Designing an antibody Fv against an archaeal lipoate–protein ligase

The target is a lipoate–protein ligase from a Candidatus Bathyarchaeota archaeon, possibly a single domain of it.

Target sequence: MKSFQGISEVKVPGGKLVRVKCAVEGDKISKIQITGDFFTHPEETIQRLEEELTGLEVDNEKIRSKVHEFFQRQECVLIGVGPGDFITAILKAASPQTPE

Starting Fv, with each chain numbered sequentially: VH: EVQLVESGAEVKKPGASVKVSCKASGYTFTEYLIHWVRQAPGQRLEWMGWIYPGKGVTKYSQKFQDRVTITRDTSASTAYMELSSLRSEDTAIYYCARGLGGRDSYGLRVLHGVSAYWGQGTLVTVSS VL: QSALTQPASVSGSPGQSITISCTGTSSDIGGYDDVSWFQQHPGKAPKLMLYDVSKRPSGVSSRFSGSKSGNTASLTISGLQAEDEADYYCSSQVDKIDSVFGGGTKLTVL

A model of the two together, with the target as the first chain:
């Protein structure tokens, strides 16, 4: 029943920036936008990833598995970042933004 | 040793096309970007585009996209840049350059776009 | 297309430090850490000296260092030597569309 929005930025050492905006409703990702100065081909690759993450339960291992499986399955070109950098940014954005 | 060896100098007339080759050795050709960059006499370096030889995917500078075609032959470990509708201002040295590689947070290979290893350059002269 | 601005020339004496600036916008240098620097001697291909603002590839002297502040990147050469006399170009990416280069700076060692 909890809803929130999260934003993250990850600057990859030696690489590019990843930004994630994420809305969580009822423990699930209701909306996610992944942007940055990395390059993808086909150009719809990130849109497809966003579609597969939408509706996914916010769980660290489910998110990691989904992203890993996606990039292992997809015949795509990714320049400037790797799949792990997306995982890092998505987990940060999908987590409650609460300091201790 | 990473080496990029370009084809020899060319003299062309306005309106013609030129195709410059760039033969790579000392690394796995399909795993790194190849950039094309030109330099007119006394002028700055000018990025034209890149190719990822593993998939044949290209990205072109907006300035050149209507006239440049970048291709590759993976069996020959060779990239090509073809520039059409040549003008006198296309007189320049044309370089190919290989990008760097890198690693992500999980240690997997990442393509980096920085032009690290350069060919010797190919002079193309366009004159009537 | 945006271009990066460099001074046309700089000069220094052997042993001194010099700095070459490269000014862009918030859409390139100000927004991203992918600034590179190239050294070019007459008649030779460019050589990568720095990438990602401050990282040196293998074989490049620690006399070469880089930084940025706001929309301006800087290349600093310490312990200036005669062989450092060359043209220097900065480069950055603009929104994944193009790589852009600065106009170049001629370094003279007096």
């Amino acid at each position: 029943m909890k809803s929130f929005q999260g934003i993250s930025e990850v600057k990859v050492p030696g690489g590019k920036l990843v930004r994630v905006k994420c809305a969580v409703e009822g423990d699930k990702i209701s909306k996610i936008q992944i942007t940055g100065d990395f390059f993808t081909h086909p150009e719809e690759t990130i849109q497809r990833l966003e579609e597969e993450l939408t509706g996914l339960e916010v769980d660290n291992e489910k998110i990691r598995s989904k992203v890993h499986e996606f990039f292992q399955r997809q015949e795509c070109v990714l320049i400037g970042v790797g799949p792990g950098d997306f995982i890092t940014a998505i987990l940060k954005a999908a987590s409650p933004q609460t300091p201790e | 040793e990473v080496q990029l060896v370009e084809s020899g100098a060319e003299v062309k007339k306005p309106g013609a096309s030129v195709k410059v080759s760039c033969k790579a050795s000392g690394y796995t050709f399909t795993e790194y970007l190849i950039h094309w960059v030109r330099q007119a006499p006394g002028q700055r370096l000018e990025w034209m585009g890149w190719i990822y030889p593993g998939k044949g995917v290209t990205k072109y500078s907006q300035k050149f996209q209507d006239r440049v075609t970048i291709t590759r032959d993976t069996s020959a470990s060779t990239a090509y840049m073809e520039l059409s509708s040549l003008r006198s201002e296309d007189t320049a040295i044309y370089y190919c350059a290989r990008g760097l590689g890198g690693r992500d947070s999980y240690g997997l290979r990442v393509l980096h776009g920085v032009s690290a290893y350069w060919g010797q350059g190919t002079l193309v002269t366009v004159s009537s | 297309q945006s271009a990066l601005t460099q001074p046309a020339s700089v000069s220094g004496s052997p042993g001194q430090s010099i700095t070459i600036s490269c000014t862009g916008t918030s859409s390139d240098i100000g927004g991203y850490d992918d600034v590179s620097w190239f050294q070019q001697h007459p008649g030779k291909a460019p050589k990568l000296m720095l990438y990602d603002v401050s990282k040196r590839p293998s074989g490049v002297s620690s006399r070469f260092s880089g930084s940025k502040s706001g929309n301006t990147a800087s290349l600093t050469i310490s312990g200036l030597q005669a062989e450092d006399e060359a043209d220097y170009y900065c480069s950055s990416q603009v929104d994944k569309i193009d790589s852009v280069f600065g106009g170049g700076t001629k370094l003279t060692v007096l």

All structures and binding effects described here are computed predictions, and none has been measured.

Trial 1 makes the heavy chain change S105R. With this change engineered into the Fv, the target is predicted to find it much the same partner as before. Heavy Ser105, in CDR-H3, has no lasting contact with the target, and the longer arginine only grazes target Thr88 on a nearby helix. Extra reach seems to be worth little when the charged tip finds no partner. The starting design remains the baseline, the best design so far, on which each trial is built.

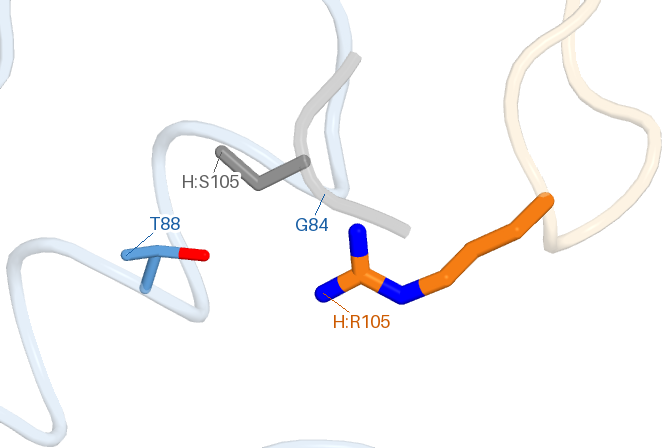
Heavy S105R near target Gly84 and Thr88, with the old side chain in gray, the new one in orange and target residues in blue. These views use one predicted model apiece and draw its polar contacts as dashes; a bond that most other predictions lack is treated as absent in the text.

Trial 2 tests heavy Y52K. Here is what it does in the prediction: it lowers affinity sharply. Heavy Tyr52, in CDR-H2, rests against Val77 on a target strand, whereas the lysine variant cannot be placed reliably on the target. A broad aromatic ring is a good cover for a small hydrophobic side chain, and a flexible, charged lysine is probably a poor substitute. Tyr52 stays.

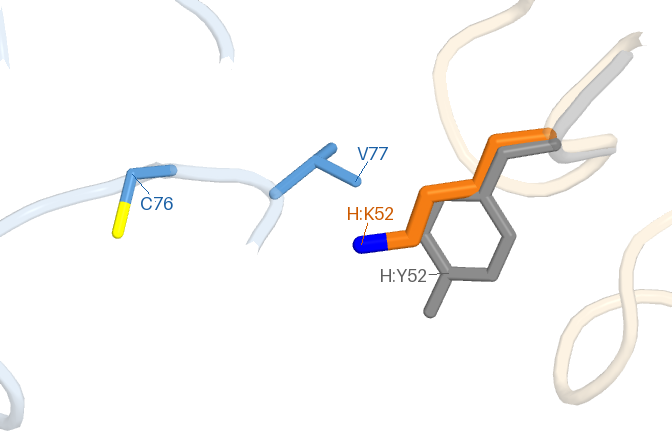
Heavy Y52K, laid onto the baseline pose beside target Cys76 and Val77.

Trial 3 turns to the light chain with Y32S. For this variant, the predicted strength of binding stays about the same. Light Tyr32, in CDR-L1, lies against target Asp37, which serine only just reaches. Losing a ring costs little here, perhaps because a charged aspartate offers it less hydrophobic surface than a valine does. The baseline is unchanged.

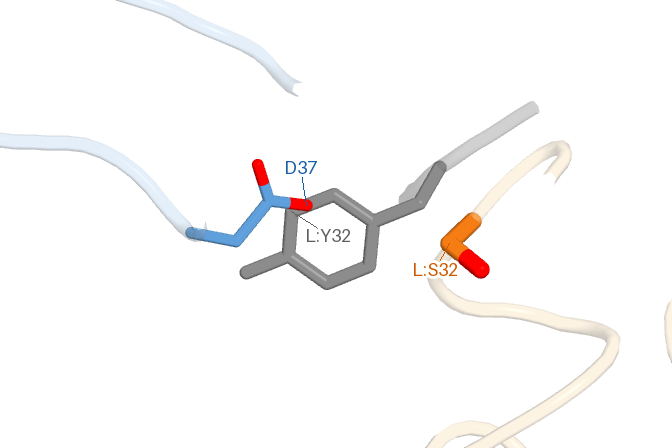
Light Y32S beside target Asp37.

Trial 4 is heavy L111M. If this change is made, the Fv is expected to bind about equally well. Heavy Leu111, in CDR-H3, presses against target Ile79 and forms a backbone-to-backbone hydrogen bond with target Gly80. Methionine, also hydrophobic and similar in size, preserves both interactions. Elsewhere, heavy Asp104 settles against target Gly84 and heavy His112 engages target Pro13 and Gly15, while light Gln93 loses its hydrogen bond to target Lys16. These shifts bring no net advantage, and leucine is retained.

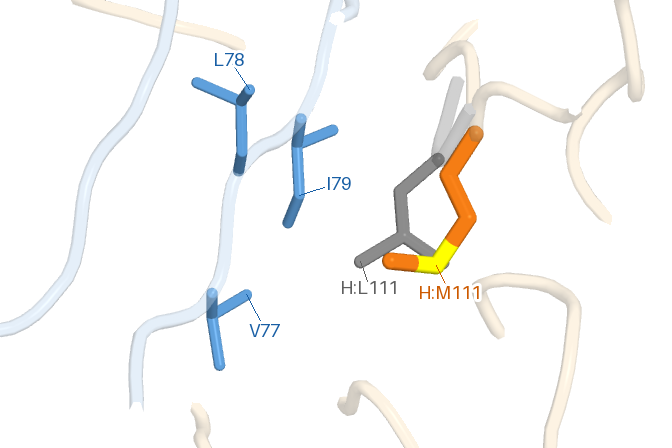
Heavy L111M beside target Val77, Leu78 and Ile79.

Trial 5 introduces light D33Y, which the prediction suggests leaves complex formation largely unaffected. Light Asp33, in CDR-L1, only brushes target Lys11, and the tyrosine lies against target Asp37 instead. Meanwhile, light Tyr32 loses its own contact with Asp37, and light Asp34 loses its salt bridge to target Lys16. The new ring appears to take over a neighbor's job without adding to the whole, and it is not adopted.

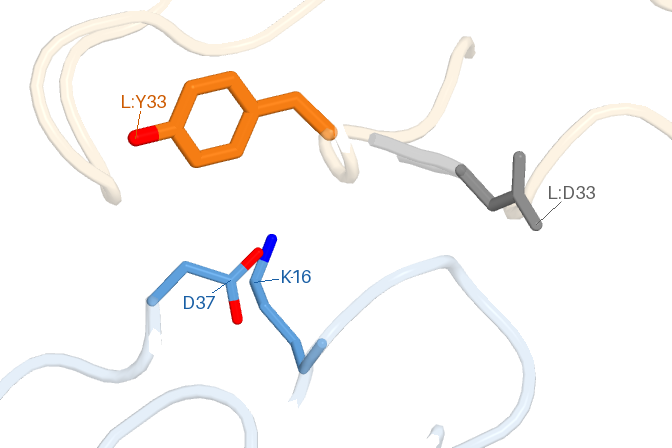
Light D33Y near target Lys16 and Asp37, with the baseline laid onto the new pose.

Trial 6 combines heavy Y52W/K55R/L111Y. With these changes built in, the target is predicted to find the Fv a far looser partner. In the baseline, heavy Tyr52 and Lys55 both touch target Val77, Lys55 forms a salt bridge with target Glu75, and Leu111 meets target Ile79. The variant has no dependable binding pose. Each replacement keeps some of the original chemistry but is bulkier, so crowding along the target strand is plausible. No one change can be blamed, and all are dropped.

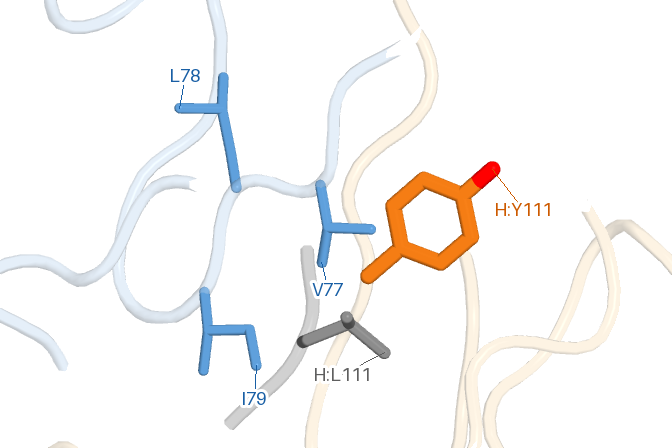
Heavy L111Y beside target Val77, Leu78 and Ile79.

Trial 7 tests light D34I. Its modelled effect is to keep affinity about where it was. The salt bridge between light Asp34 and target Lys16 gives way to glancing contacts of isoleucine with Lys16 and target Phe39, and light Gln93 also loses its hydrogen bond to Lys16. These polar links seem dispensable in this design, possibly because water competes well for the same groups. The baseline keeps Asp34.

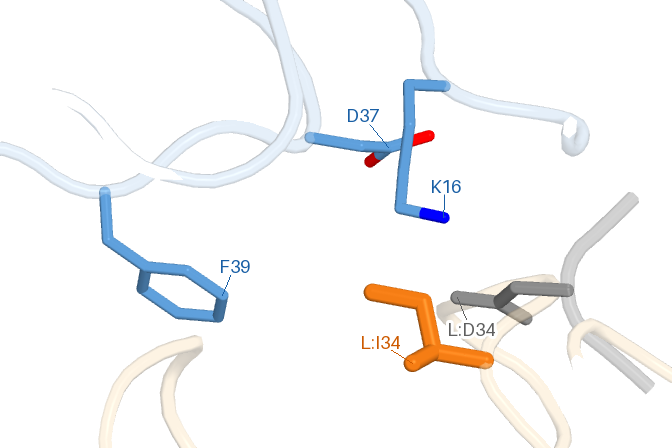
Light D34I near target Lys16, Asp37 and Phe39.

Trial 8 joins heavy V57E with light D34Q/D52N. For this variant, the predicted strength of binding shrinks greatly. Heavy Val57, in CDR-H2, normally sits against target His41 and Val77, light Asp34 pairs with target Lys16, and light Asp52, in CDR-L2, touches target Gly14. No convincing pose emerges after the changes. Since Asp34 could be replaced in trial 7, suspicion falls more on the charge introduced beside Val77 or the charge removed from light position 52, but the trial cannot separate them. None is kept.

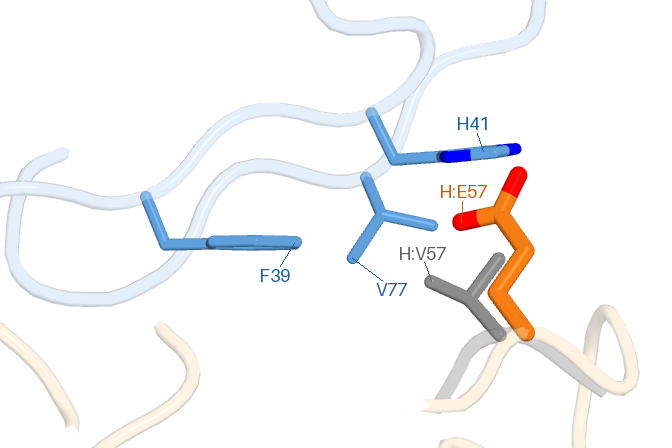
Heavy V57E, laid onto the baseline pose near target Phe39, His41 and Val77.

Trial 9 is heavy L33A. If it is made, the Fv is expected to bind the target worse. Heavy Leu33, in CDR-H1, is one of the side chains gathered around target Ile79, and with alanine the model no longer settles on a trustworthy pose. A methyl group is probably too short to reach the isoleucine, leaving a gap in a hydrophobic contact. Leu33 stays.

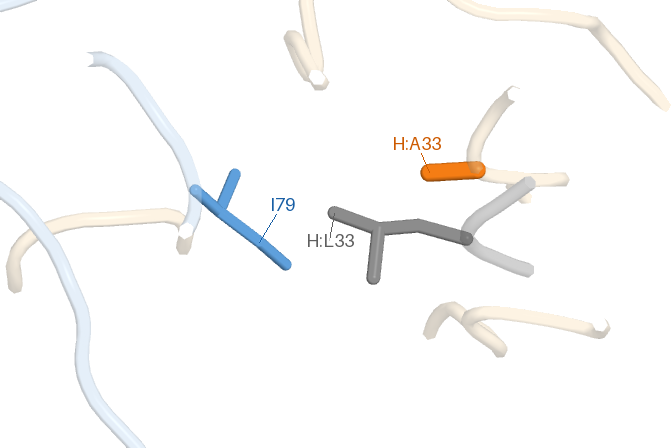
Heavy L33A beside target Ile79.

Trial 10 introduces heavy K55Y, which is predicted to favor complex formation. Heavy Lys55, in CDR-H2, forms a salt bridge with target Glu75 and touches target Val77. Tyrosine gives up the charge pairing and lies against Glu75 and Cys76, in the loop leading into the Val77 strand. A fairly rigid ring covering this loop may be worth more than a salt bridge made by a mobile lysine. The K55Y variant becomes the baseline.

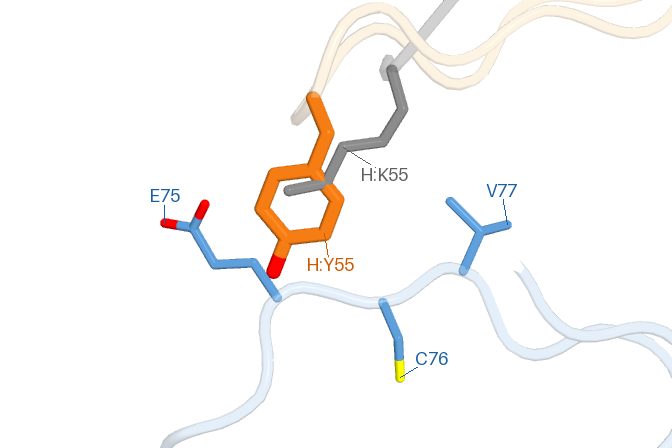
Heavy K55Y beside target Glu75, Cys76 and Val77.

Trial 11 applies light D33Y to the new baseline. With this change engineered in, the target is predicted to find the Fv a looser partner. Light Asp33 now rests against target Gly14, while tyrosine again goes to target Asp37. A change that was neutral in trial 5 thus carries a cost, perhaps because the aspartate now has a firmer contact to lose. It is discarded.

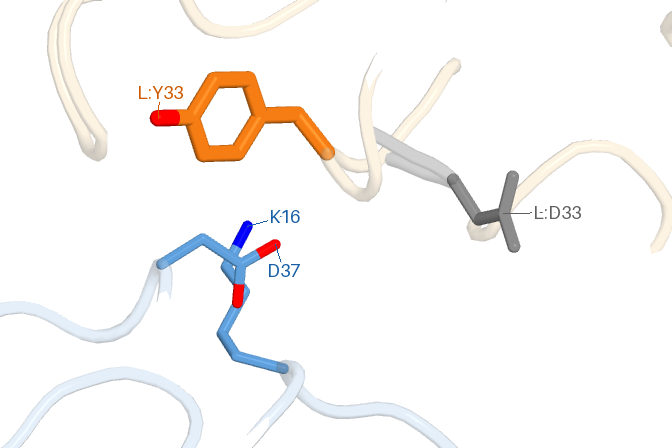
Light D33Y near target Lys16 and Asp37, with the baseline laid onto the new pose.

Trial 12 tests heavy V114A. Here is its computed effect: it raises affinity. Neither valine nor alanine at this CDR-H3 position keeps in contact with the target, so the benefit is presumably indirect. Heavy Asp104 and Val110 come to rest against target Gly84 and Val81, respectively, and light Asp33 gains a backbone hydrogen bond to target Lys16. In exchange, heavy Trp50 loses touch with target Ile79, light Gln93 with Lys16, and light Ile97 with target Phe39. The smaller side chain may let the long loop seat differently, although the contacts alone do not explain the net gain. V114A joins K55Y in the baseline.

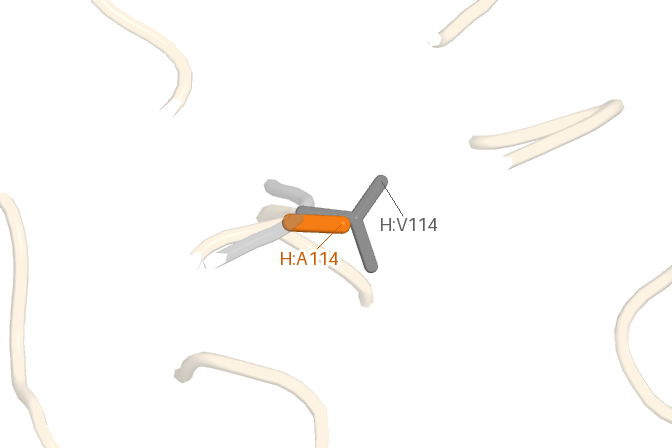
Heavy V114A, with no target residue close enough to be drawn.

Trial 13 is heavy H112L. For this variant, the predicted strength of binding falls steeply. Heavy His112, in CDR-H3, only skims target Lys16 and Ile79, yet the leucine variant yields no reliable pose. Such light contacts do not account for so large a loss. Histidine may help to shape the loop in this particular sequence, and the baseline retains it.

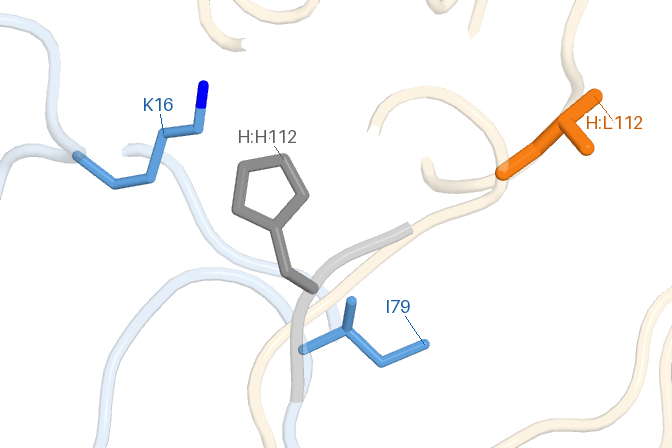
Heavy H112L, laid onto the baseline pose near target Lys16 and Ile79.

Trial 14 makes light D33Y in the baseline carrying heavy K55Y/V114A. If it is made here, the Fv is expected to bind far worse. Light Asp33 now has a salt bridge with target Lys11 as well as its backbone hydrogen bond to target Lys16. Tyrosine keeps neither and only grazes target Gly14 and Gly15. Heavy Asp104 also slips away from target Gly84, and light Lys96 from target Lys16 and Phe38. Across trials 5, 11 and 14, the cost of the same change seems to rise with how closely the aspartate is engaged. Asp33 stays.

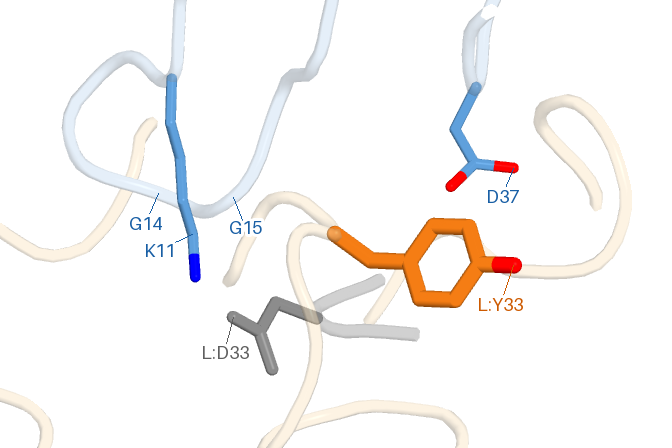
Light D33Y near target Lys11, Gly14, Gly15 and Asp37.

Trial 15 combines heavy Y106D/H112L/G113R, all in CDR-H3, and together they are predicted to favor complex formation. Heavy Tyr106 lies against target Arg64, Gly84 and Ile87, on the helical part of the site. Aspartate gives up Ile87, stays against Gly84 and forms a salt bridge with Arg64, a natural partner for a carboxylate. Heavy Leu112 meets target Gly14, and heavy Arg113 lightly touches target Phe39 as well as the Ile79 that glycine grazed. Nearby, heavy Ser105 forms backbone and side-chain hydrogen bonds to target Asp85, and heavy Trp50 regains Ile79. Lost are the contacts of heavy Asp104 with Gly84 and heavy Leu108 with target Pro83, along with the salt bridge from light Asp33 to target Lys11.

The new charge pair is an attractive explanation, but the credit belongs to the set. H112L was very damaging alone in trial 13, so its effect evidently depends on its neighbors. All three changes enter the baseline.

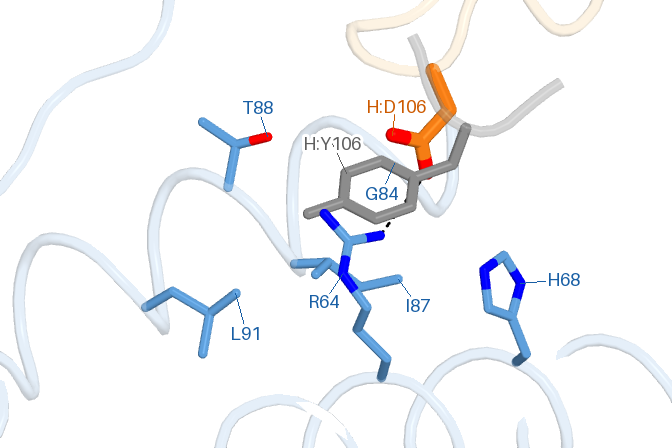
Heavy Y106D among target Arg64, His68, Gly84, Ile87, Thr88 and Leu91.

Trial 16 joins heavy L33V/Y52S with light Y51R. With these engineered in, the target is predicted to find the Fv a much looser partner. Heavy Leu33 and Tyr52 cover target Ile79 and Val77, and light Tyr51, a framework residue, lies against target Gly14. The variant cannot be positioned with any certainty. Both heavy chain changes remove hydrophobic surface at positions that proved sensitive in trials 2 and 9, though the arginine may contribute as well. The baseline stands.

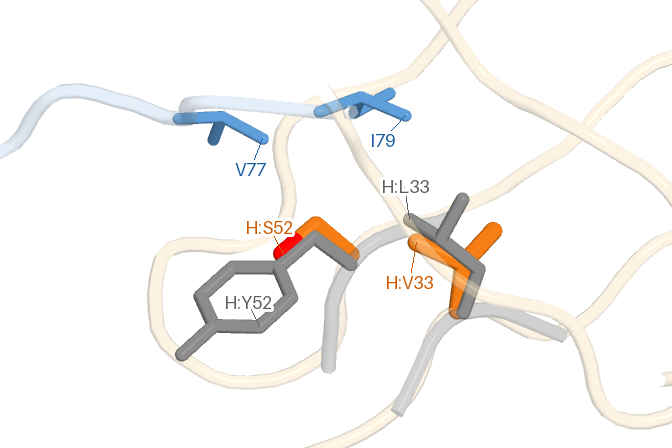
Heavy Y52S and L33V, laid onto the baseline pose beside target Val77 and Ile79.

Trial 17 tests heavy V57L/D106E with light D52E. Their modelled effect is to lower affinity greatly. Each side chain grows by one carbon, and much looks familiar: heavy Leu57 still meets target His41 and Val77, heavy Glu106 still pairs with target Arg64, and light Glu52 still touches target Gly14. However, position 106 leaves target Gly84, and position 52 loses the salt bridge that light Asp52 makes with target Lys11 in this baseline. Heavy Ser105 no longer rests against target Asp85, nor light Lys55 against Gly14, although heavy Tyr55 gains Val77. The longer side chains may hold the loops slightly off the target, but their separate effects are unknown. All are dropped.

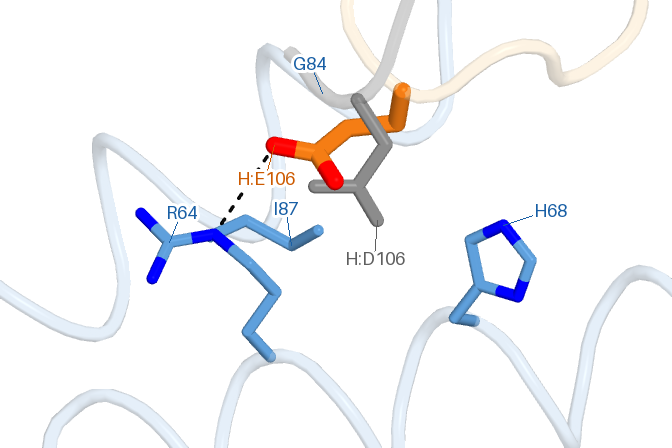
Heavy D106E near target Arg64, His68, Gly84 and Ile87, with the baseline laid onto the new pose.

Trial 18 is heavy L111A. For this variant, the predicted strength of binding drops sharply. Alanine keeps neither the hydrophobic contact of heavy Leu111 with target Ile79 nor its backbone hydrogen bond to target Gly80. Heavy Ser105 and light Lys55 also ease away from target Asp85 and Gly14, and a new contact between light Lys96 and target Asp37 does not compensate. Alanine has the same backbone groups as leucine, so the larger side chain probably holds the backbone in place for bonding. This fits the tolerance of methionine in trial 4. Leu111 stays.

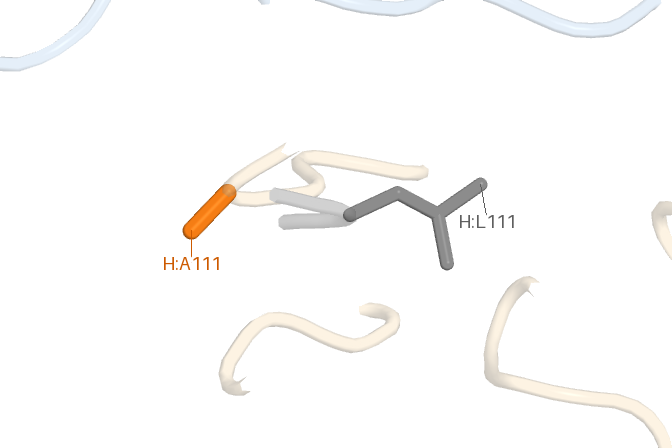
Heavy L111A, with the baseline laid onto the new pose and no target residue close enough to be drawn.

The best design overall is the one from trial 15, with heavy K55Y/Y106D/H112L/G113R/V114A and the original light chain. Its interface is modelled with confidence, and it is predicted to bind far better than the starting Fv.

Final sequence: VH: EVQLVESGAEVKKPGASVKVSCKASGYTFTEYLIHWVRQAPGQRLEWMGWIYPGYGVTKYSQKFQDRVTITRDTSASTAYMELSSLRSEDTAIYYCARGLGGRDSDGLRVLLRASAYWGQGTLVTVSS VL: QSALTQPASVSGSPGQSITISCTGTSSDIGGYDDVSWFQQHPGKAPKLMLYDVSKRPSGVSSRFSGSKSGNTASLTISGLQAEDEADYYCSSQVDKIDSVFGGGTKLTVL

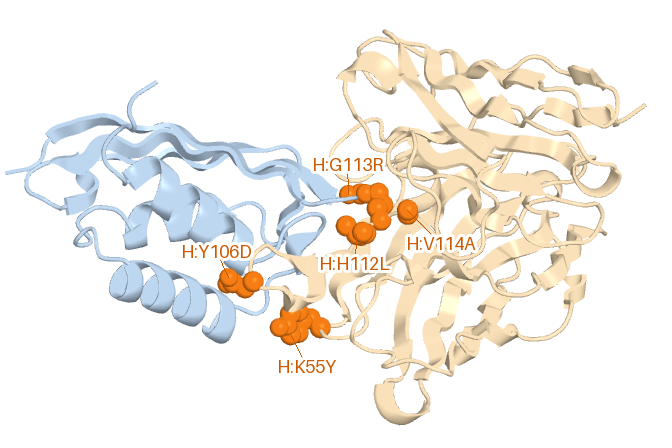
The final complex, with the target in pale blue, the Fv in pale orange and the side chains that differ from the start as orange spheres.

Above all, the predictions favor a close hydrophobic fit over target Val77, Ile79 and neighboring Phe39. That means leucine at heavy 33, tyrosine at heavy 52, and leucine or methionine at heavy 111, where the backbone bonds to target Gly80. Heavy Trp50 and Val57 complete this patch, and tyrosine is preferred to lysine at heavy 55, over target Glu75 and Cys76. On the helical side, the favored CDR-H3 has a short acid at heavy 106 facing target Arg64 and serine at heavy 105 bonding to target Asp85. It also has a small residue at heavy 114, and leucine at heavy 112 only in company with Asp106 and Arg113. In the light chain, aspartates at 33 and 52 suit the region around target Lys11 and Gly14, while positions 32 and 34 appear more forgiving, at least in the starting design.

The predictions argue against shrinking the side chains that cover target Ile79, placing a charge at heavy 52, or putting tyrosine at light 33. They also caution against enlarging several well-fitted residues at once, even when each keeps its chemical character.